# Binding along a helix of a Morganella prophage protein

The surface this binder covers is a long stretch of helix, with a stripe of hydrophobic side chains flanked by charged and polar ones. It belongs to the Mu-like prophage FluMu N-terminal domain-containing protein from Morganella. The binder is a 74-residue miniprotein whose two helices, joined by a loop, lie along that stripe.

Target sequence: MPVTITAKVSGFRRCGIAHPDTATTYPDDRFTKVQLDELRAEPMLVVSLGAEPVSGADIAAEEQIAALKAEVRSLNAAAESLSHENGSLTGMVENLNRRIEHLTAENEAFQAELTALREQKNTLSGQEEAPPAPGDGDKKTSAKK

Starting binder: SLKKRIKKSKKRLKKDKKDLKKAQKLLKKVKNSKGISKKSEKILKKIFKKLQSTFKESEENIKELEKEMKKKKN

Here is the predicted structure of the unmutated complex.
């Protein structure tokens, strides 16, 4: 009848062994009856006898599994929330990239218009008028008239 | 006509600046919830920087066009 021992604290020593906090199965002749009684009486050890897993070691493992499952559910919920926010950012990025493309094409067209207007002046000094823009208070040229 | 195109471009530029601000606010919210990887944040910041640079170019082009159009006014 094999014995499965799980310490509640890793390295808890009893019967000459520093018991790990993971379930460890020993052969049925590893411990004497006196040693088995001592191990089973220790509250810091979860001891299971036989192939039937209704021992305290199995209960401790089931509690660990339940806690891990709860943590997985919590992480999945957080991942879904983050995925939703990333989807919103992705949509905005795609929209902003389209606007960059449209503005870039318009900038190229406006540069061509500037070049044409400056060539119409037919002067080398026309390029000197390009760099500085006056303030934003420029008047509309319509109705000037 | 060029004048109408400039007016339309100014209007679009104003809307695009608003949309950039909304995107920047969303990034800040996602960063505060620690829901964005460093790689994703870097990509978004690069796009914001490119859009801001494109805004600057558009504003300069419009100003220079308006200046040249004023010179044709007698």

All structures and outcomes here are computed predictions, and none has been confirmed by experiment. Each variant is made from the best design so far, called the template, and compared with it. Mutations are always in the binder, and residues numbered 82 or higher belong to the target.

## 1. Ser33Ala and Lys71Glu

Binder Ser33 grazes target Glu85, while Lys71 sits near the like charge of target Lys121. What happens when they become alanine and glutamate?

The variant ranks higher and becomes the template. Glu71 forms a salt bridge with Lys121, Ala33 rests against Leu82, and nearby Leu26, Leu27 and Lys29 gain contacts. Turning repulsion into attraction plausibly contributes, but neither mutation is tested alone.

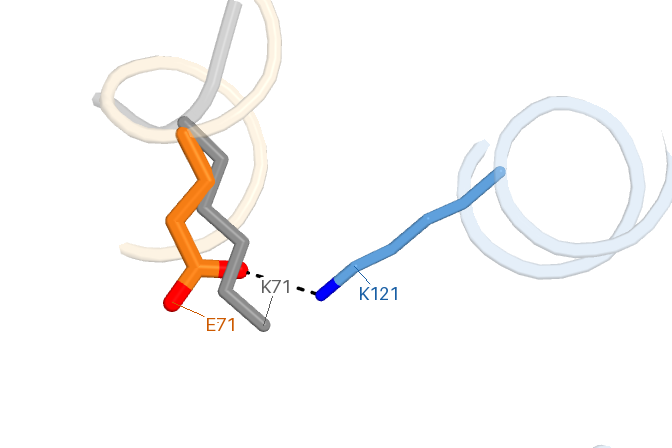
Lys71Glu beside target Lys121, with the old binder laid onto the new pose, the old side chain gray, the new one orange and the target blue. Dashes in these pictures mark polar contacts in a single prediction; some don't hold up in repeat predictions, and the text doesn't count them.

## 2. Gly35Ala

In the binder's loop, Gly35 makes a backbone hydrogen bond to target Asn86. What does adding a methyl group do?

The variant is far less likely to bind, by the model, and is dropped. It cannot be placed on the target with confidence. Glycine allows backbone angles that alanine disfavors, and the loop may need them.

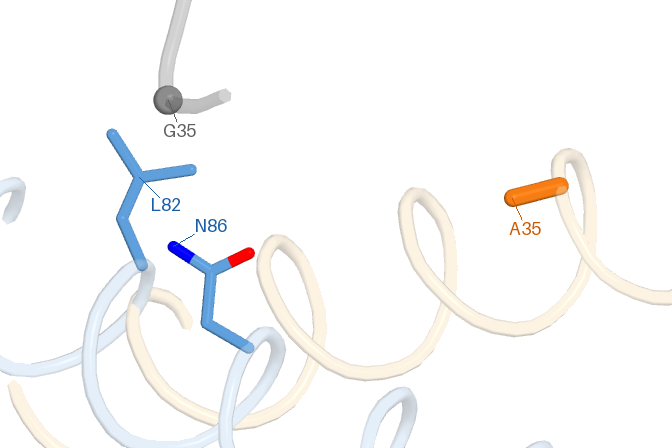
Gly35Ala near target Leu82 and Asn86, with the variant laid onto the earlier pose.

## 3. Leu65His

Leu65, on the binder's second helix, nestles among target Phe110, Glu113 and Leu114. How does histidine fare there?

It is expected to hurt greatly, so leucine stays. No reliable binding arrangement emerges, probably because a polar ring suits this largely hydrophobic patch poorly.

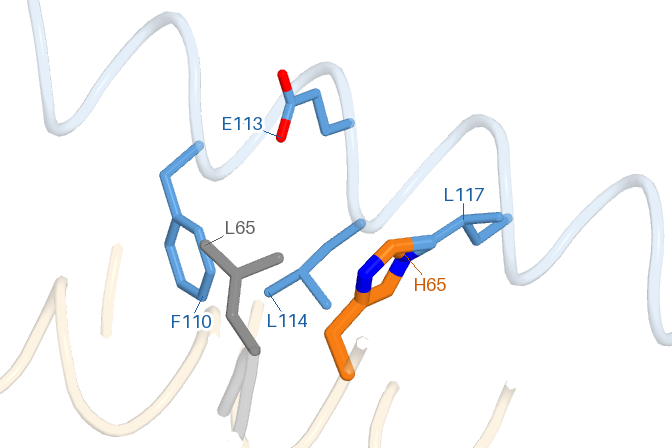
Leu65His with target Phe110, Glu113, Leu114 and Leu117.

## 4. Leu51Met

Midway along the second helix, Leu51 lies against target Leu96 and Ile100. What changes with the more flexible methionine?

The ranking hardly moves, and the template stands. Met51 keeps those partners and reaches Asn97, while binder Lys50 loses Ile100. Either hydrophobic side chain seems to fill the site.

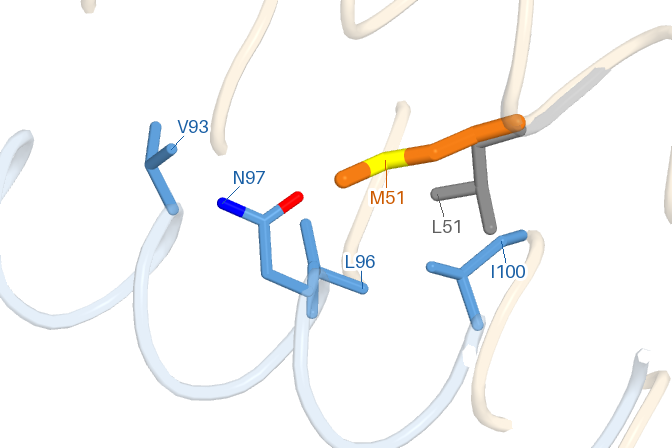
Leu51Met among target Val93, Leu96, Asn97 and Ile100, with the old binder laid onto the new pose.

## 5. Ile47Thr

One turn earlier, Ile47 leans on target Val93. What follows from substituting the smaller, more polar threonine?

This variant ranks far lower and is discarded. The model finds no convincing placement for it. Reduced hydrophobic contact may matter in this particular template, though that need not make isoleucine a general requirement.

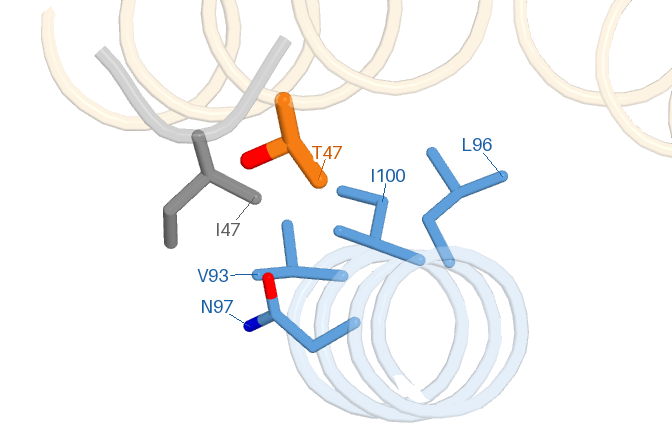
Ile47Thr with target Val93, Leu96, Asn97 and Ile100.

## 6. Ser9Ala

Ser9, on the first helix, hydrogen-bonds to target Glu106 and touches Phe110. What is the effect of removing its hydroxyl?

The variant is predicted to bind more weakly, so serine remains. Ala9 still meets Phe110, and binder Asn61 now does too, but the hydrogen bond to Glu106 is gone. That loss is the likely cost.

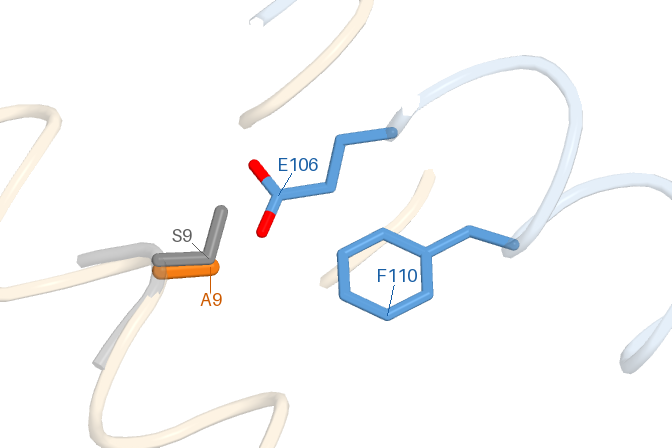
Ser9Ala beside target Glu106 and Phe110.

## 7. Val30Leu

Near the end of the first helix, Val30 contacts target Glu85. How does the longer leucine compare?

It is expected to help, and it joins the template. Leu30 spans Glu85, Asn86 and Leu89; elsewhere Asn61 gains Phe110 and Ala33 leaves Leu82. The extra reach probably fills space beside the hydrophobic stripe that valine leaves open.

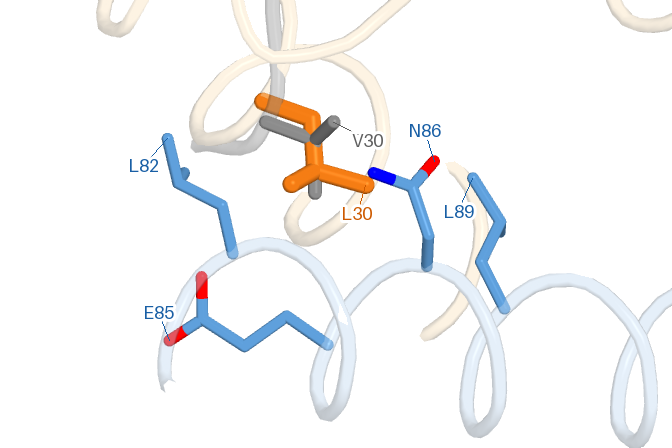
Val30Leu with target Leu82, Glu85, Asn86 and Leu89.

## 8. Arg12Asp

In the template's first helix, Arg12 lies against target Arg99, bringing positive charges together. What does reversing the binder's charge do?

Predicted binding is about the same, and the mutation is not kept. The short Asp12 only skims Arg99, so relief from repulsion may be offset by lost packing.

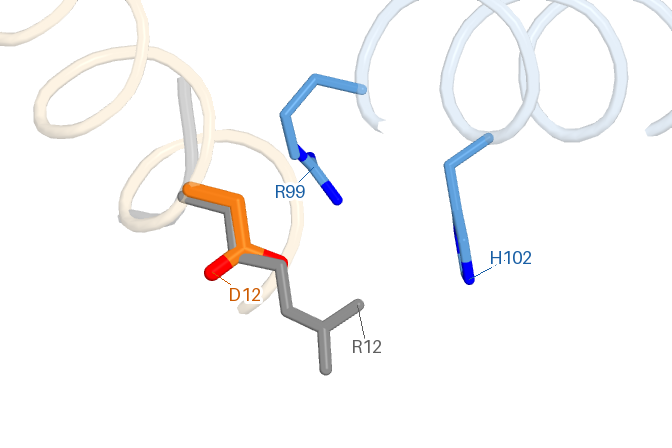
Arg12Asp near target Arg99 and His102.

## 9. Leu44Asn and Phe55Ile

On the second helix, Leu44 contacts target Leu89 and Val93, and Phe55 contacts Leu103. How does the design fare with a polar asparagine and a smaller isoleucine?

It is predicted to bind more tightly and becomes the template. Both new side chains merely brush the old partners. Binder Phe48 gains contact with Leu96, while Asn61 loses its hydrogen bond to the Asn107 backbone. These contacts do not explain the gain, and neither mutation can take the credit alone.

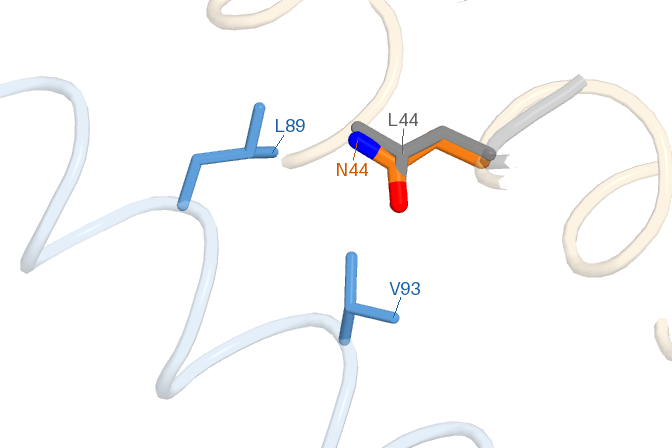
Leu44Asn beside target Leu89 and Val93.

## 10. Asp16Phe and Leu20Phe

On the first helix, Asp16 lies against target Arg99 and forms a salt bridge with it, while Leu20 scarcely reaches Leu96. What if both become phenylalanine?

The pair is expected to hurt badly and is rejected. The binder adopts a different pose in which neither ring holds a consistent target contact. The lost salt bridge, the added bulk or both could be responsible.

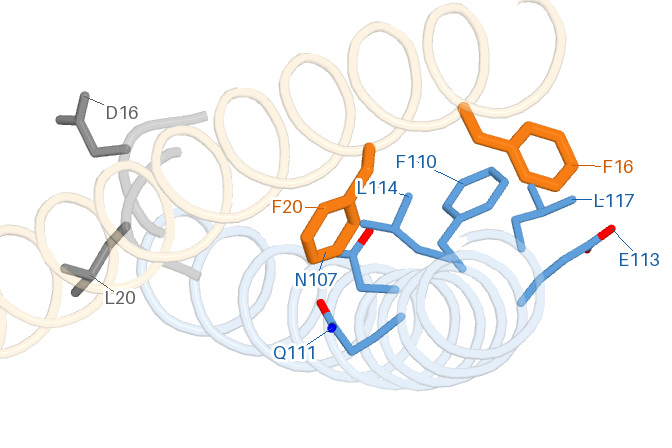
Asp16Phe and Leu20Phe, with the old binder laid onto the new pose and target Asn107, Phe110, Gln111, Glu113, Leu114 and Leu117 drawn.

## 11. Arg12Asp and Lys34Gly

Binder Arg12 still adjoins target Arg99, and loop residue Lys34 has no lasting target partner. What comes of pairing the charge reversal with a glycine in the loop?

The variant ranks level with the template, which stays. Asp12 again hardly meets Arg99, and Gly34 makes no regular contact, suggesting that the Lys34 side chain matters little to the interface.

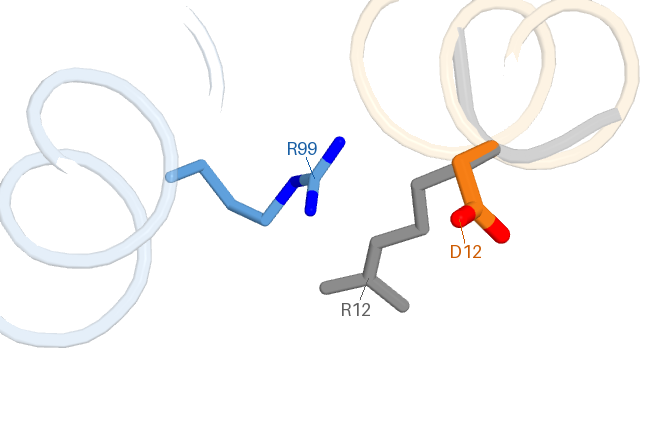
Arg12Asp beside target Arg99.

## 12. Ile47Thr

Binder Ile47 now touches target Asn97 as well as Val93. What does threonine do in this template?

This time the variant is about as likely to bind, by the model, and isoleucine is retained. Thr47 keeps Val93 but loses Asn97, while binder Asn44 settles against Val93. Since variant 5, the template has acquired Val30Leu, Leu44Asn and Phe55Ile, which together may make the pose less dependent on Ile47. A mutation's effect can change with its background.

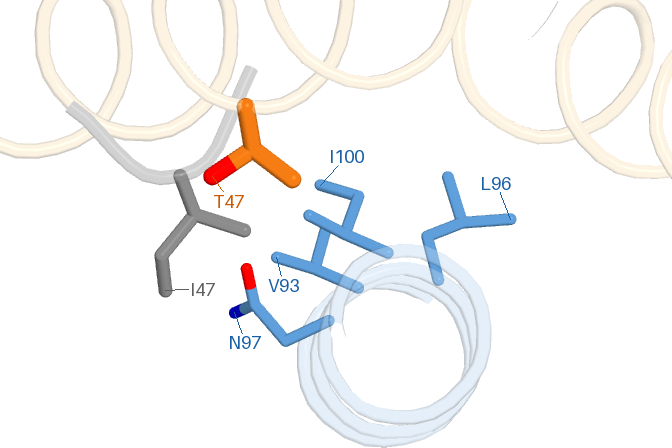
Ile47Thr among target Val93, Leu96, Asn97 and Ile100.

## 13. Arg12Asp and Thr54Val

Arg12 neighbors target Arg99, while Thr54, on the second helix, touches Leu103 and has a backbone hydrogen bond to Asn107. How do aspartate and valine perform in their places?

They leave the ranking essentially unchanged, and neither is adopted. Asp12 remains at the edge of Arg99. Val54 keeps threonine's contacts and adds Ile100, and binder Ser58 gains a backbone hydrogen bond to Asn107. Added contacts evidently need not raise the ranking.

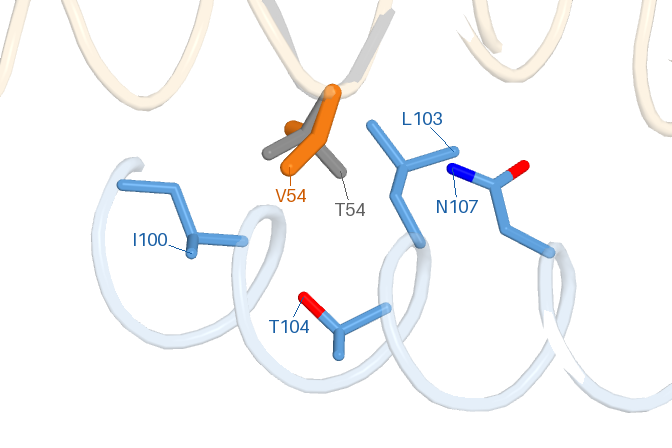
Thr54Val with target Ile100, Leu103, Thr104 and Asn107.

## 14. Thr54Ala

What if the same Thr54, with its contacts to target Leu103 and Asn107, is trimmed to alanine?

Little change in binding is expected, and the template is kept. Ala54 preserves the Leu103 contact and the backbone hydrogen bond. Elsewhere Ser58 bonds to Asn107, Glu68 pairs with Lys121, and Phe48 loses Val93. Together with the valine result, this suggests the threonine hydroxyl is dispensable.

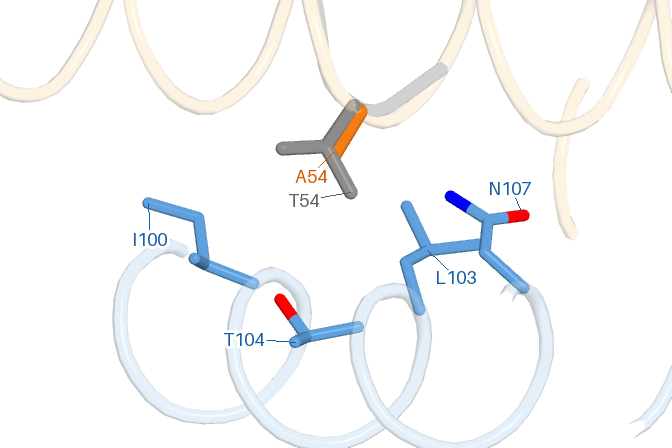
Thr54Ala with target Ile100, Leu103, Thr104 and Asn107.

## 15. Leu26Lys and Asn44Leu

Leu26, on the first helix, fits among target Glu85, Ser88, Leu89 and Met92, while Asn44 lightly touches Leu89 and Val93. What results from lysine at 26 and a return to leucine at 44?

The variant ranks lower and is set aside. Lys26 hydrogen-bonds to Ser88 and keeps Met92 but gives up Glu85 and Leu89, while Leu44 meets Met92 and Val93. Among other shifts, Leu27 and Lys29 lose packing. A charge may disrupt this hydrophobic cluster, but the pair also undoes part of variant 9, so the cause is uncertain.

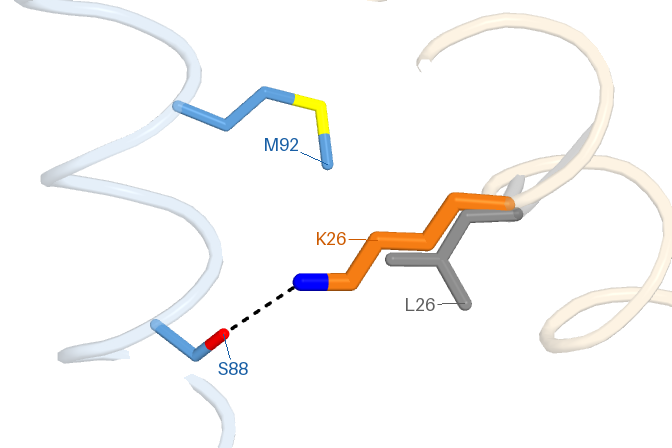
Leu26Lys beside target Ser88 and Met92, with the old binder laid onto the new pose.

## 16. Lys29Phe

Lys29, late in the first helix, lies along target Glu85 and forms a salt bridge with it. How does an aromatic ring compare?

The two designs rank about equally, so lysine stays. Phe29 contacts Leu82 instead, apparently trading a charge pair for hydrophobic contact of similar worth.

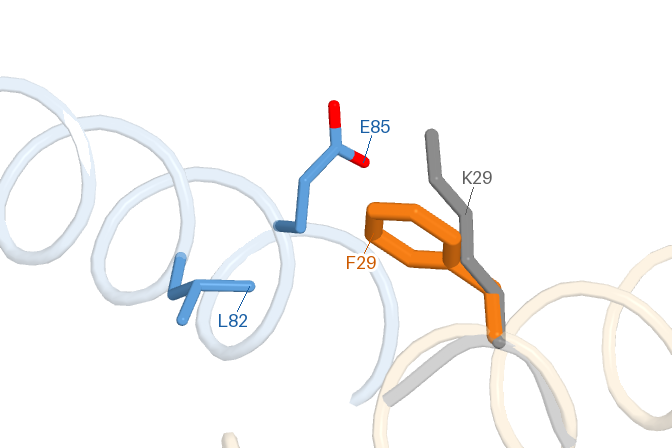
Lys29Phe near target Leu82 and Glu85.

## 17. Glu68Leu and Lys72Tyr

Near the binder's C-terminus, Glu68 touches target Leu114, Leu117 and Arg118, forming a salt bridge with the arginine. Lys72 hydrogen-bonds to Gln120. What happens with leucine and tyrosine here?

The pair is expected neither to help nor to hurt and is not carried forward. Leu68 retains only Leu117, and Tyr72 rests against Gln120. The original polar links appear replaceable.

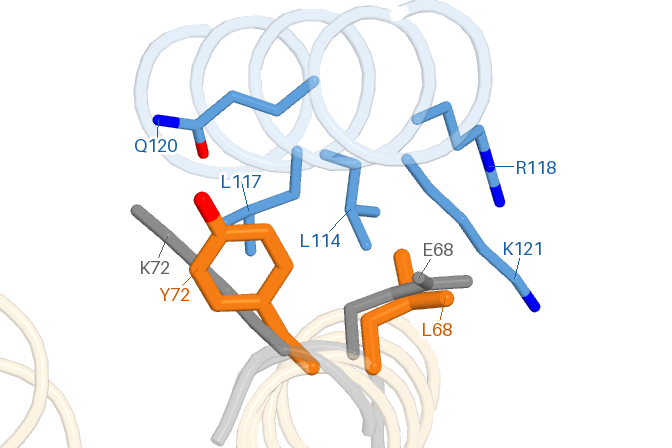
Glu68Leu and Lys72Tyr with target Leu114, Leu117, Arg118, Gln120 and Lys121.

## 18. Leu27Phe and Glu68Gln

Leu27, on the first helix, contacts target Leu89, and Glu68 pairs with Arg118 beside Leu114 and Leu117. What is the effect of enlarging the first and neutralizing the second?

Modelled binding stays much the same, and the template is unchanged. Phe27 still meets Leu89, while Gln68 keeps only Leu117. This again suggests that the salt bridge from position 68 is not essential.

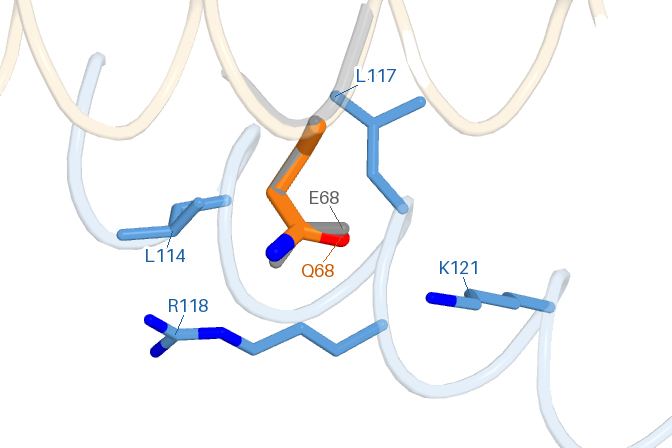
Glu68Gln with target Leu114, Leu117, Arg118 and Lys121.

## What the predictions favor

The best design is variant 9, which carries Val30Leu, Ser33Ala, Leu44Asn, Phe55Ile and Lys71Glu. It ranks far higher than the start, and its interface is predicted with confidence.

Final binder: SLKKRIKKSKKRLKKDKKDLKKAQKLLKKLKNAKGISKKSEKINKKIFKKLQSTIKESEENIKELEKEMKEKKN

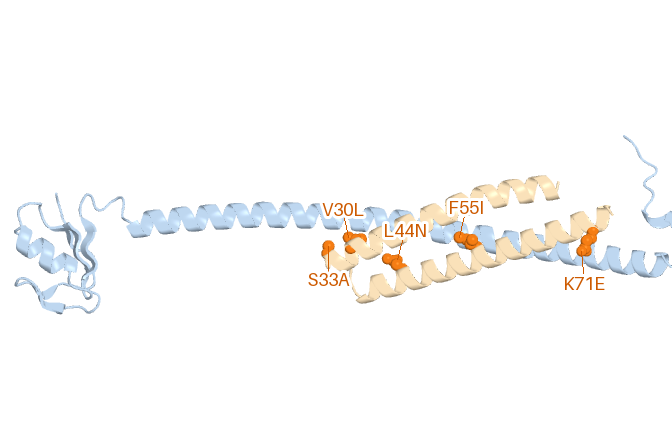
The whole final complex, with the target pale blue, the binder pale orange and side chains that differ from the start as orange spheres.

The predictions favor hydrophobic side chains along the target's stripe. Binder Leu26 and Leu30 cover the region around target Leu89, leucine or methionine at 51 meets Leu96 and Ile100, and Leu65 sits against Phe110 and Leu114. Isoleucine is the safer choice at 47, since threonine is tolerated in only one of the two templates tested. More hydrophobic bulk is not always preferred, as Asn44 and Ile55 together outrank leucine and phenylalanine.

Along the flanks, the predictions favor matched polar partners, most clearly Ser9 with target Glu106. Acidic residues at 16 and 71, facing Arg99 and Lys121, also look useful, though that evidence comes from paired mutations. The loop does better with glycine than alanine at 35, while positions 12, 27, 29, 34, 54, 68 and 72 accept the substitutions tried.

By the model, the changes to avoid are a polar ring at 65, loss of the glycine at 35 or the hydroxyl at 9, paired phenylalanines at 16 and 20, and lysine at 26 combined with leucine at 44.